Q: The target is the Protein Smg homolog from Herminiimonas arsenicoxydans.

Target sequence: MFDVLVYLYETYYRPDACPDSEALVKKLSAVGFEEEEITKALGWLTALAETTNELSDSYPHQTAFSFGTRIYVSQETDVLGTPAVGFIQFLEAAKLINPIQREIVIERALAAGETPISLEKLKVIVLMVLWSQGKEPDGLIFDELFLDDDDAAPRILH

Starting nanobody, numbered sequentially along its chain: EVQLVESGGGLVQPGRSLTLSCAASGSLSDYFRYGWYRQAPGKQRELVAAIWGERTEYADSVKGRFTISRDNAKNSIYLQMNSLRPEDTALYYCARSLFGLRFLSYWGQGTQVTVSS

Predicted starting complex, target first:
Amino acid sequence: MFDVLVYLYETYYRPDACPDSEALVKKLSAVGFEEEEITKALGWLTALAETTNELSDSYPHQTAFSFGTRIYVSQETDVLGTPAVGFIQFLEAAKLINPIQREIVIERALAAGETPISLEKLKVIVLMVLWSQGKEPDGLIFDELFLDDDDAAPRILH
Amino acid sequence: EVQLVESGGGLVQPGRSLTLSCAASGSLSDYFRYGWYRQAPGKQRELVAAIWGERTEYADSVKGRFTISRDNAKNSIYLQMNSLRPEDTALYYCARSLFGLRFLSYWGQGTQVTVSS
């Protein structure tokens, strides 16, 4: 799933570059992704749109950053683990995500089906959420926070 | 469930103006991108203008002539079309999508704009 998500970001980050669903599936298959991976990634993205709609419905114009501490329940901390929770808290404190974006990130991480989710995969989820809302990774600071230095492991997740 | 209904299309003479409206069944959201697209007969659907938050984008063919706007109180997106040309003749669609994820778009039924003498 995550390798397909990264491919979509790197290939189609421009707003109208991504083809329609049928053509997209054909392209992803031609690149060499397995049908199961493609289905999981597109289903996860479909649910991202649904979650965004549901979580933003009562606050469709929320642009303010959080003023309170978010309390995590055991089901969330079991899936996220300490590194992922710490990263989300850092992003929120740094005002890189707002409370609605935070809740979308948490929900989408819980739906990824990994326990605990790796920090690298959580970073992909945050990237997808921000990209889906027209937030480009901007500046050297953002790249440094999401991308390790040049001596880091390969960025492609499996 | 969000529904989008376009209106304001019609027959107009070249050089005249027309305003298209897109009424959403629910509140407009800063978390989604709203756009106007058009499709002339035998051609592919193309972006005309888009708005998300305070940002706007225009096709090169309409820059300086068309203006997209939103009214959150009326749950509506508008396209002000000035200096209309015969080449602007098309079926105009309103759409809502996540940024960069066009395959997840909600589309309206369209409103016809015809520019002719």

A: All structures and binding effects here are computed predictions, not measurements.

Q: The binder's G100, in CDR3, grazes target residues including P15 and W131. Suppose G100→N were introduced. What would happen to binding?

A: Probably little change at all. The mutant's pose is too uncertain to assign contacts, and the starting sequence remains the working design.

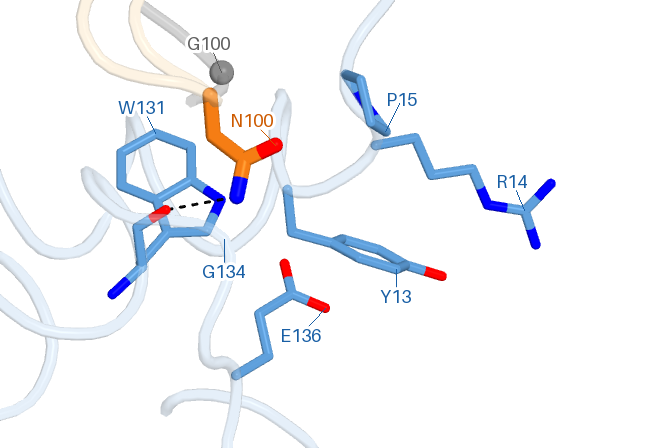
G100→N near target P15 and W131, with the old side chain gray, the new one orange and target residues blue. Here and below, any dashes link polar atoms that lie close in one sampled model; the text goes by what most predictions agree on, which may be fewer bonds.

Q: Y31 in CDR1 lies against target T52, S56, I100 and Q133, and hydrogen-bonds to N98 and the Q62 backbone. Hypothetically, would Y31→T make binding worse or better?

A: Worse, by prediction, so Y31 stays. No reliable pose emerges, but threonine is probably too short to span those residues.

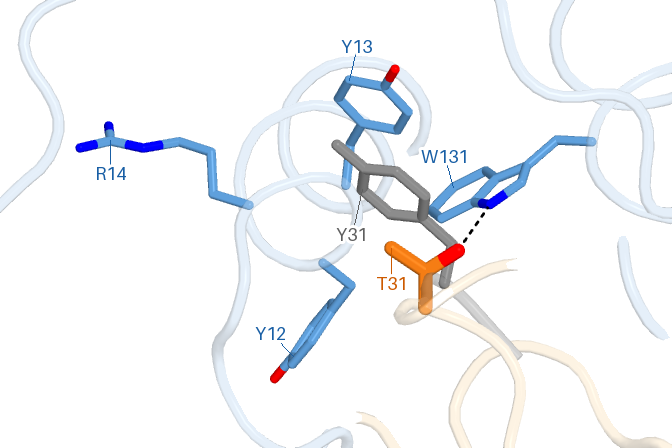
Y31→T near target Y12, Y13 and W131, with the old binder laid onto the new pose.

Q: R102 in CDR3 only brushes target D16, C18 and D20. Does R102→K tend to improve or spoil binding?

A: It is predicted to do neither, and is dropped. The new contacts are uncertain, though keeping a positive charge at a peripheral position plausibly changes little.

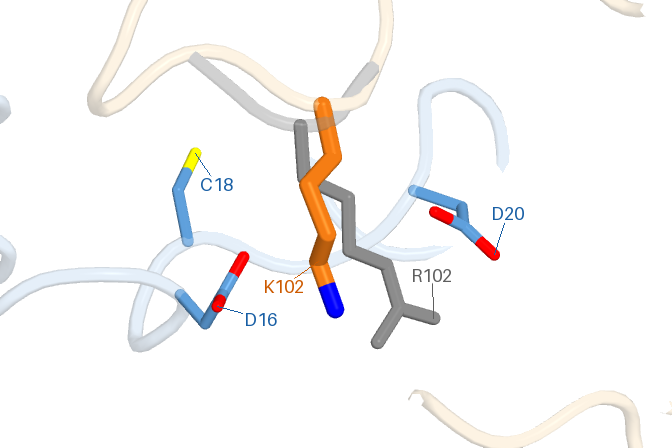
R102→K with target D16, C18 and D20.

Q: F99 in CDR3 rests on target P15, S132, Q133 and G134, with a backbone hydrogen bond to S132. What would F99→A do?

A: Binding would likely weaken, so F99 stays. There is no dependable pose to explain why, but alanine may give up the ring's packing without offering anything in return.

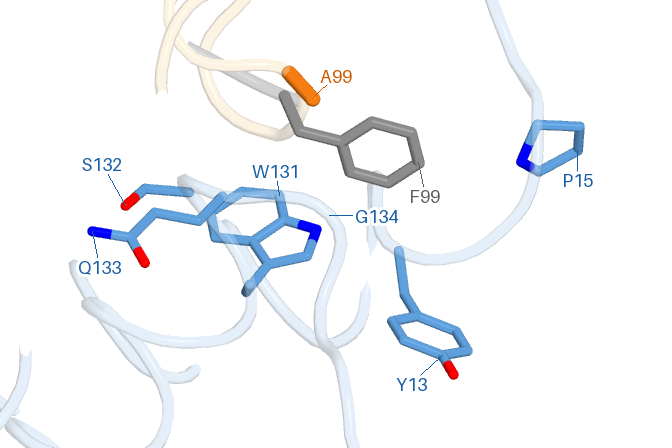
F99→A with target P15, S132, Q133 and G134.

Q: Back at the binder's Y31, which reaches from target T52 to N98, would Y31→L be worse or better?

A: Predicted binding is worse, and leucine is set aside. Its placement is unclear, but hydrophobic bulk alone apparently cannot replace tyrosine's ring and hydroxyl in this design.

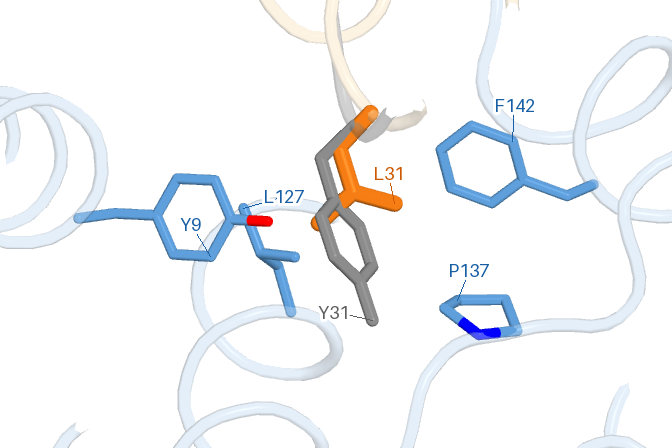
Y31→L near target Y9, L127 and F142, with the old binder laid onto the new pose.

Q: Y31→S + G100→N + R102→P replaces that tyrosine and two CDR3 residues that skim target C18. Does it improve or spoil binding?

A: It is expected to spoil it, so none is kept. The pose is unresolved. Losing tyrosine would fit the earlier mutants, although proline could also contribute.

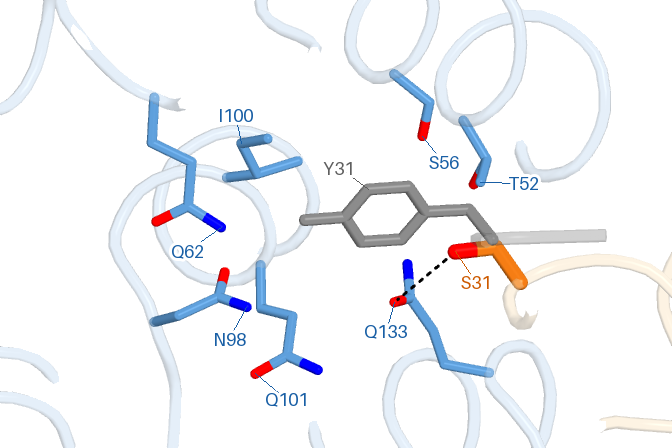
Y31→S with target T52, S56, N98 and Q133.

Q: In CDR3, R96 hydrogen-bonds to target N53, F99 covers the patch around S132, and R102 brushes D16. Suppose R96→Y + F99→P + R102→T were introduced?

A: Binding would likely improve, and this becomes the working design. Y96 has no stable target contact, P99 meets target Q133, and T102 meets P15. The binder's F103 gains target L8 and W131, while its D30 and Y31 lose hydrogen bonds. Proline restricts backbone motion and may hold the loop in a useful shape, but no single mutation can take the credit.

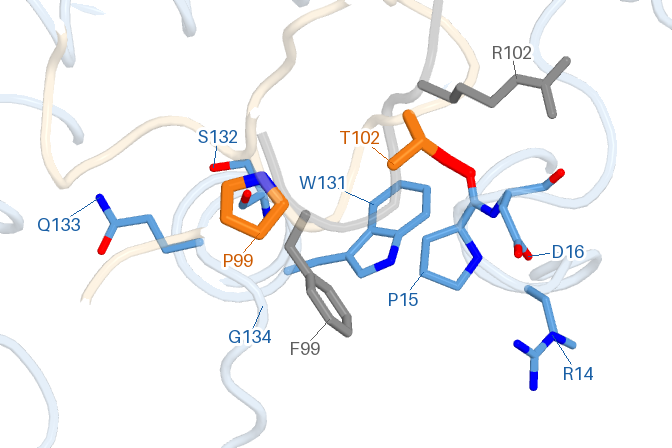
F99→P + R102→T with target P15, S132 and Q133.

Q: With the binder's T102 now against target P15, would the reversal T102→R make binding worse or better?

A: Neither, in the predictions, so T102 stays. Arginine also rests on P15, which suggests that threonine was not essential to the previous gain.

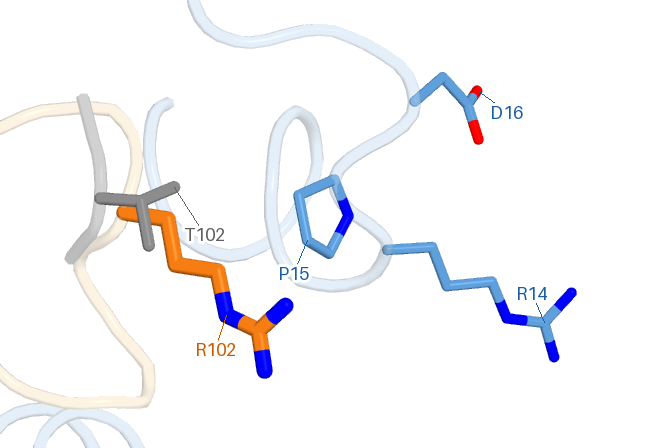
T102→R with target R14, P15 and D16.

Q: Y106, at the end of CDR3, hardly reaches target T46. Does Y106→H tend to help or harm binding?

A: The predictions suggest neither, and Y106 remains. Histidine makes no lasting target contact, so this position probably lies outside the main interface.

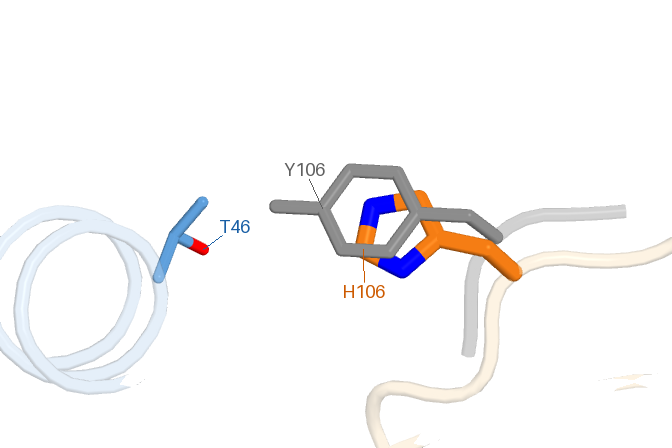
Y106→H with target T46.

Q: The binder's G100 now shares a backbone hydrogen bond with target S132. What would happen with G100→N in this setting?

A: Binding would likely improve greatly, and N100 joins the working design. It keeps that bond, fits against target P15, W131 and S132, and adds a hydrogen bond to the W131 backbone, although the binder's F103 loses L8 and W131. A small amide suits exposed backbone. Since the same mutation did little earlier, the altered loop probably positions it to make these contacts.

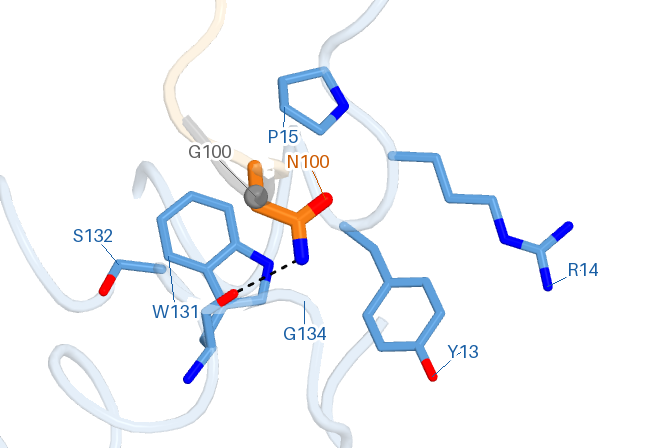
G100→N with target P15, W131 and S132.

Q: The binder's Y31 still lies on target T52, S56, I100 and Q133. Hypothetically, would Y31→S be worse or better?

A: Neither better nor worse, as modelled, and Y31 is retained. Serine only skims target T52, N53 and S56, while the binder's S29 switches its hydrogen bond from S56 to N53. The revised CDR3 may make the tyrosine less necessary than it was at the start.

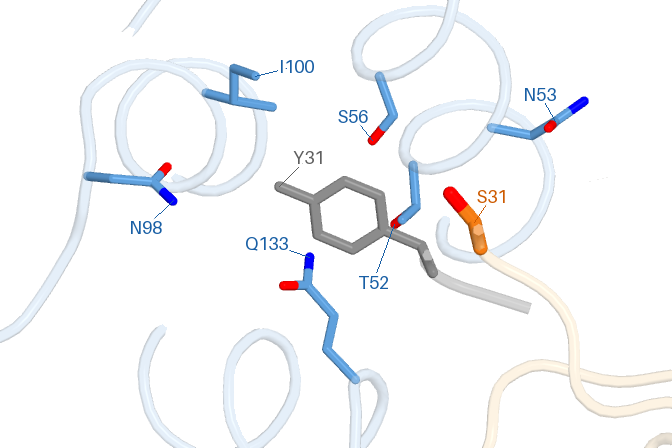
Y31→S with target T52, N53 and S56.

Q: The binder's Y31 and P99 both touch target Q133, and N100 bonds to W131 and S132. Does Y31→N + P99→A + N100→D improve or spoil binding?

A: It is predicted to spoil it badly, and is discarded. No trustworthy pose shows why. Aspartate cannot donate a side-chain hydrogen bond as asparagine does, and alanine may loosen the loop, but the effects cannot be separated.

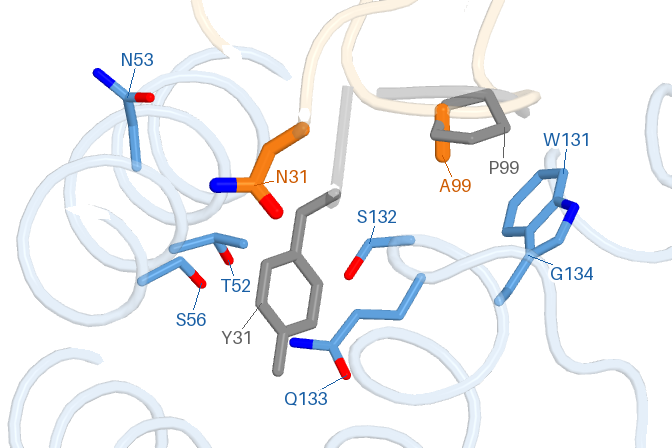
Y31→N + P99→A with target T52, S56, S132 and Q133.

Q: W52 in CDR2 touches target G134. In CDR3, L98 nestles among target L48, A49, T52 and S132, and Y106 grazes T46, A49 and E50. Suppose W52→Q + L98→E + Y106→K were introduced?

A: Probably little change in binding, so the working design stands. The pose shifts, and neither Q52 nor K106 holds a target contact. E98 hydrogen-bonds to target S132 and the A49 backbone, so polar contacts may offset the lost hydrophobic packing.

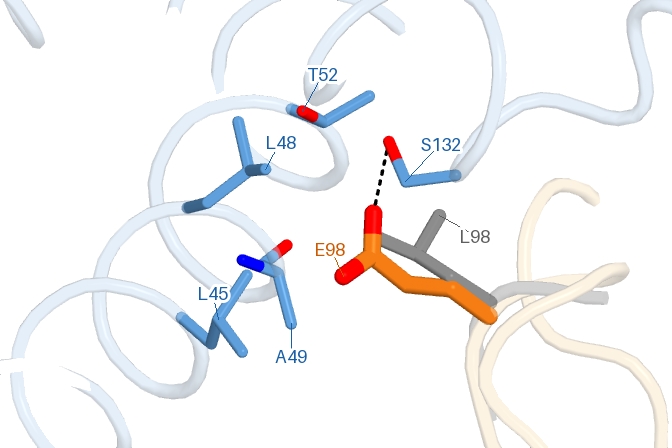
L98→E with target L48, A49, T52 and S132.

Q: The binder's N100 sits against target P15 and bonds to the W131 backbone. Would N100→L make binding worse or better?

A: Far worse, by prediction, so N100 stays. Leucine keeps the backbone bond to target S132 and touches W131 and G134, but loses the W131 hydrogen bond and the packing against P15 and S132. The two side chains are similar in size, which points to the amide as the important feature.

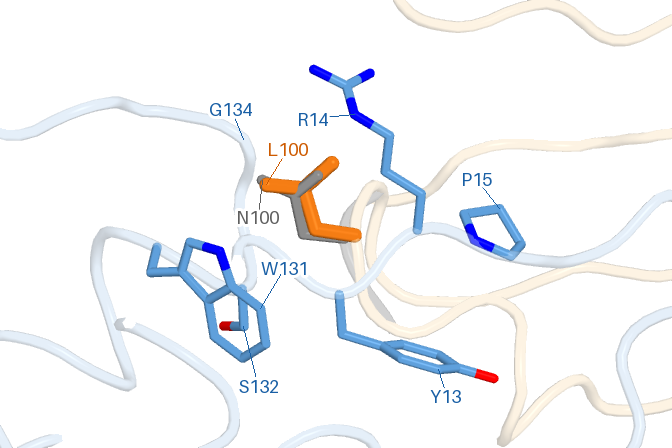
N100→L with target P15, W131, S132 and G134.

Q: The binder's W52 meets target G134, N100 holds W131 and S132, and T102 now lightly touches P15 and P19. Does W52→Q + N100→I + T102→P tend to improve or spoil binding?

A: It is expected to spoil it severely, and none is carried forward. The contacts cannot be placed reliably. Losing the amide is a likely cause, given the leucine mutant, though proline may also distort the loop.

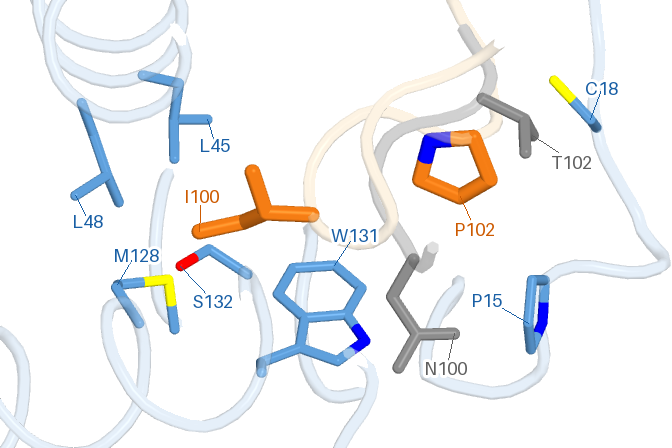
N100→I + T102→P with target P15, C18, W131 and S132.

Q: The binder's Y106 still only skirts target T46, A49 and E50. What would happen with Y106→S?

A: Predicted binding hardly changes, and Y106 is kept. Serine has no steady partner on the target, again suggesting that the ring contributes little.

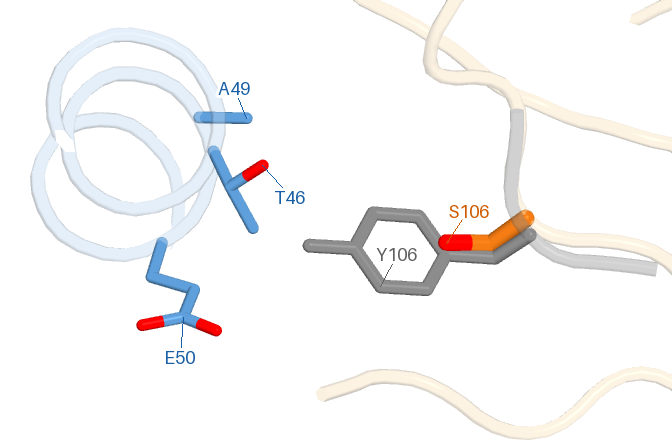
Y106→S with target T46, A49 and E50.

Q: L104 in CDR3 leans on L45 in a target helix. Hypothetically, would L104→H be worse or better?

A: Slightly better, as computed, so H104 enters the working design. It lies against target T46, whose hydroxyl may suit a more polar neighbour. The binder's Y31 and Y96 gain hydrogen bonds to target N98 and N53 respectively, while its S29 loses one to S56, so the small benefit may be indirect.

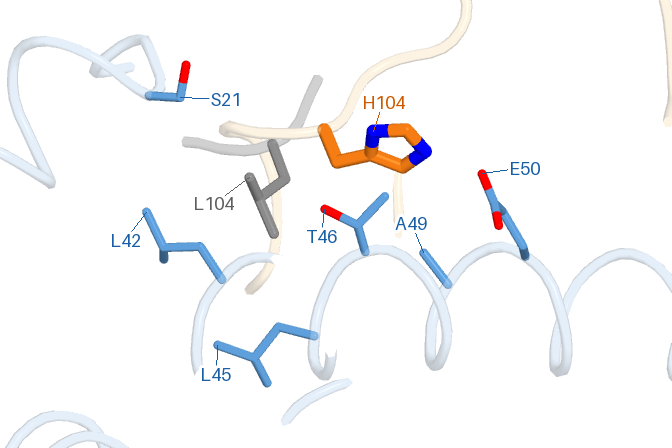
L104→H with target L45, T46 and A49.

Q: Which design ranks best overall?

A: The one carrying R96→Y + F99→P + G100→N + R102→T + L104→H. Its predicted binding is far better than that of the start, and its interface is modelled with confidence.

Final sequence: EVQLVESGGGLVQPGRSLTLSCAASGSLSDYFRYGWYRQAPGKQRELVAAIWGERTEYADSVKGRFTISRDNAKNSIYLQMNSLRPEDTALYYCAYSLPNLTFHSYWGQGTQVTVSS

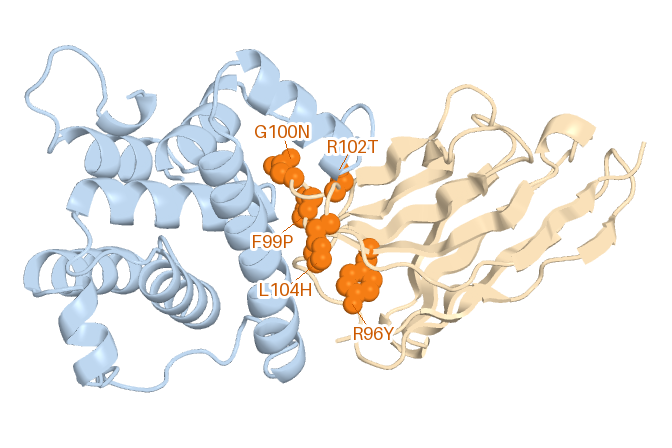
The final complex, with the target pale blue, the binder pale orange and side chains that differ from the start as orange spheres.

Q: What does this target want from a binder?

A: The predictions favor a CDR3 that combines backbone hydrogen bonds with hydrophobic packing. The clearest preference is asparagine at binder position 100, bonding to target W131 and S132, in a loop that also carries Y96 and P99. Around it, the binder's L98, L101 and F103 cover helical surface that includes target L24, L42, L45 and L48. Hydrophobic side chains look suitable at 101 and 103, though that rests on contacts alone, and 98 accepts glutamate in one combination.

In CDR1, the aromatic Y31 and F32 cover the area around target T52, with Y31 apparently mattering more before CDR3 is revised. Histidine is slightly favored at binder position 104, while 102 accepts threonine or arginine and 106 tolerates varied side chains. The predictions argue against leucine at 100, against the combinations that put isoleucine or aspartate there, and against alanine at 99.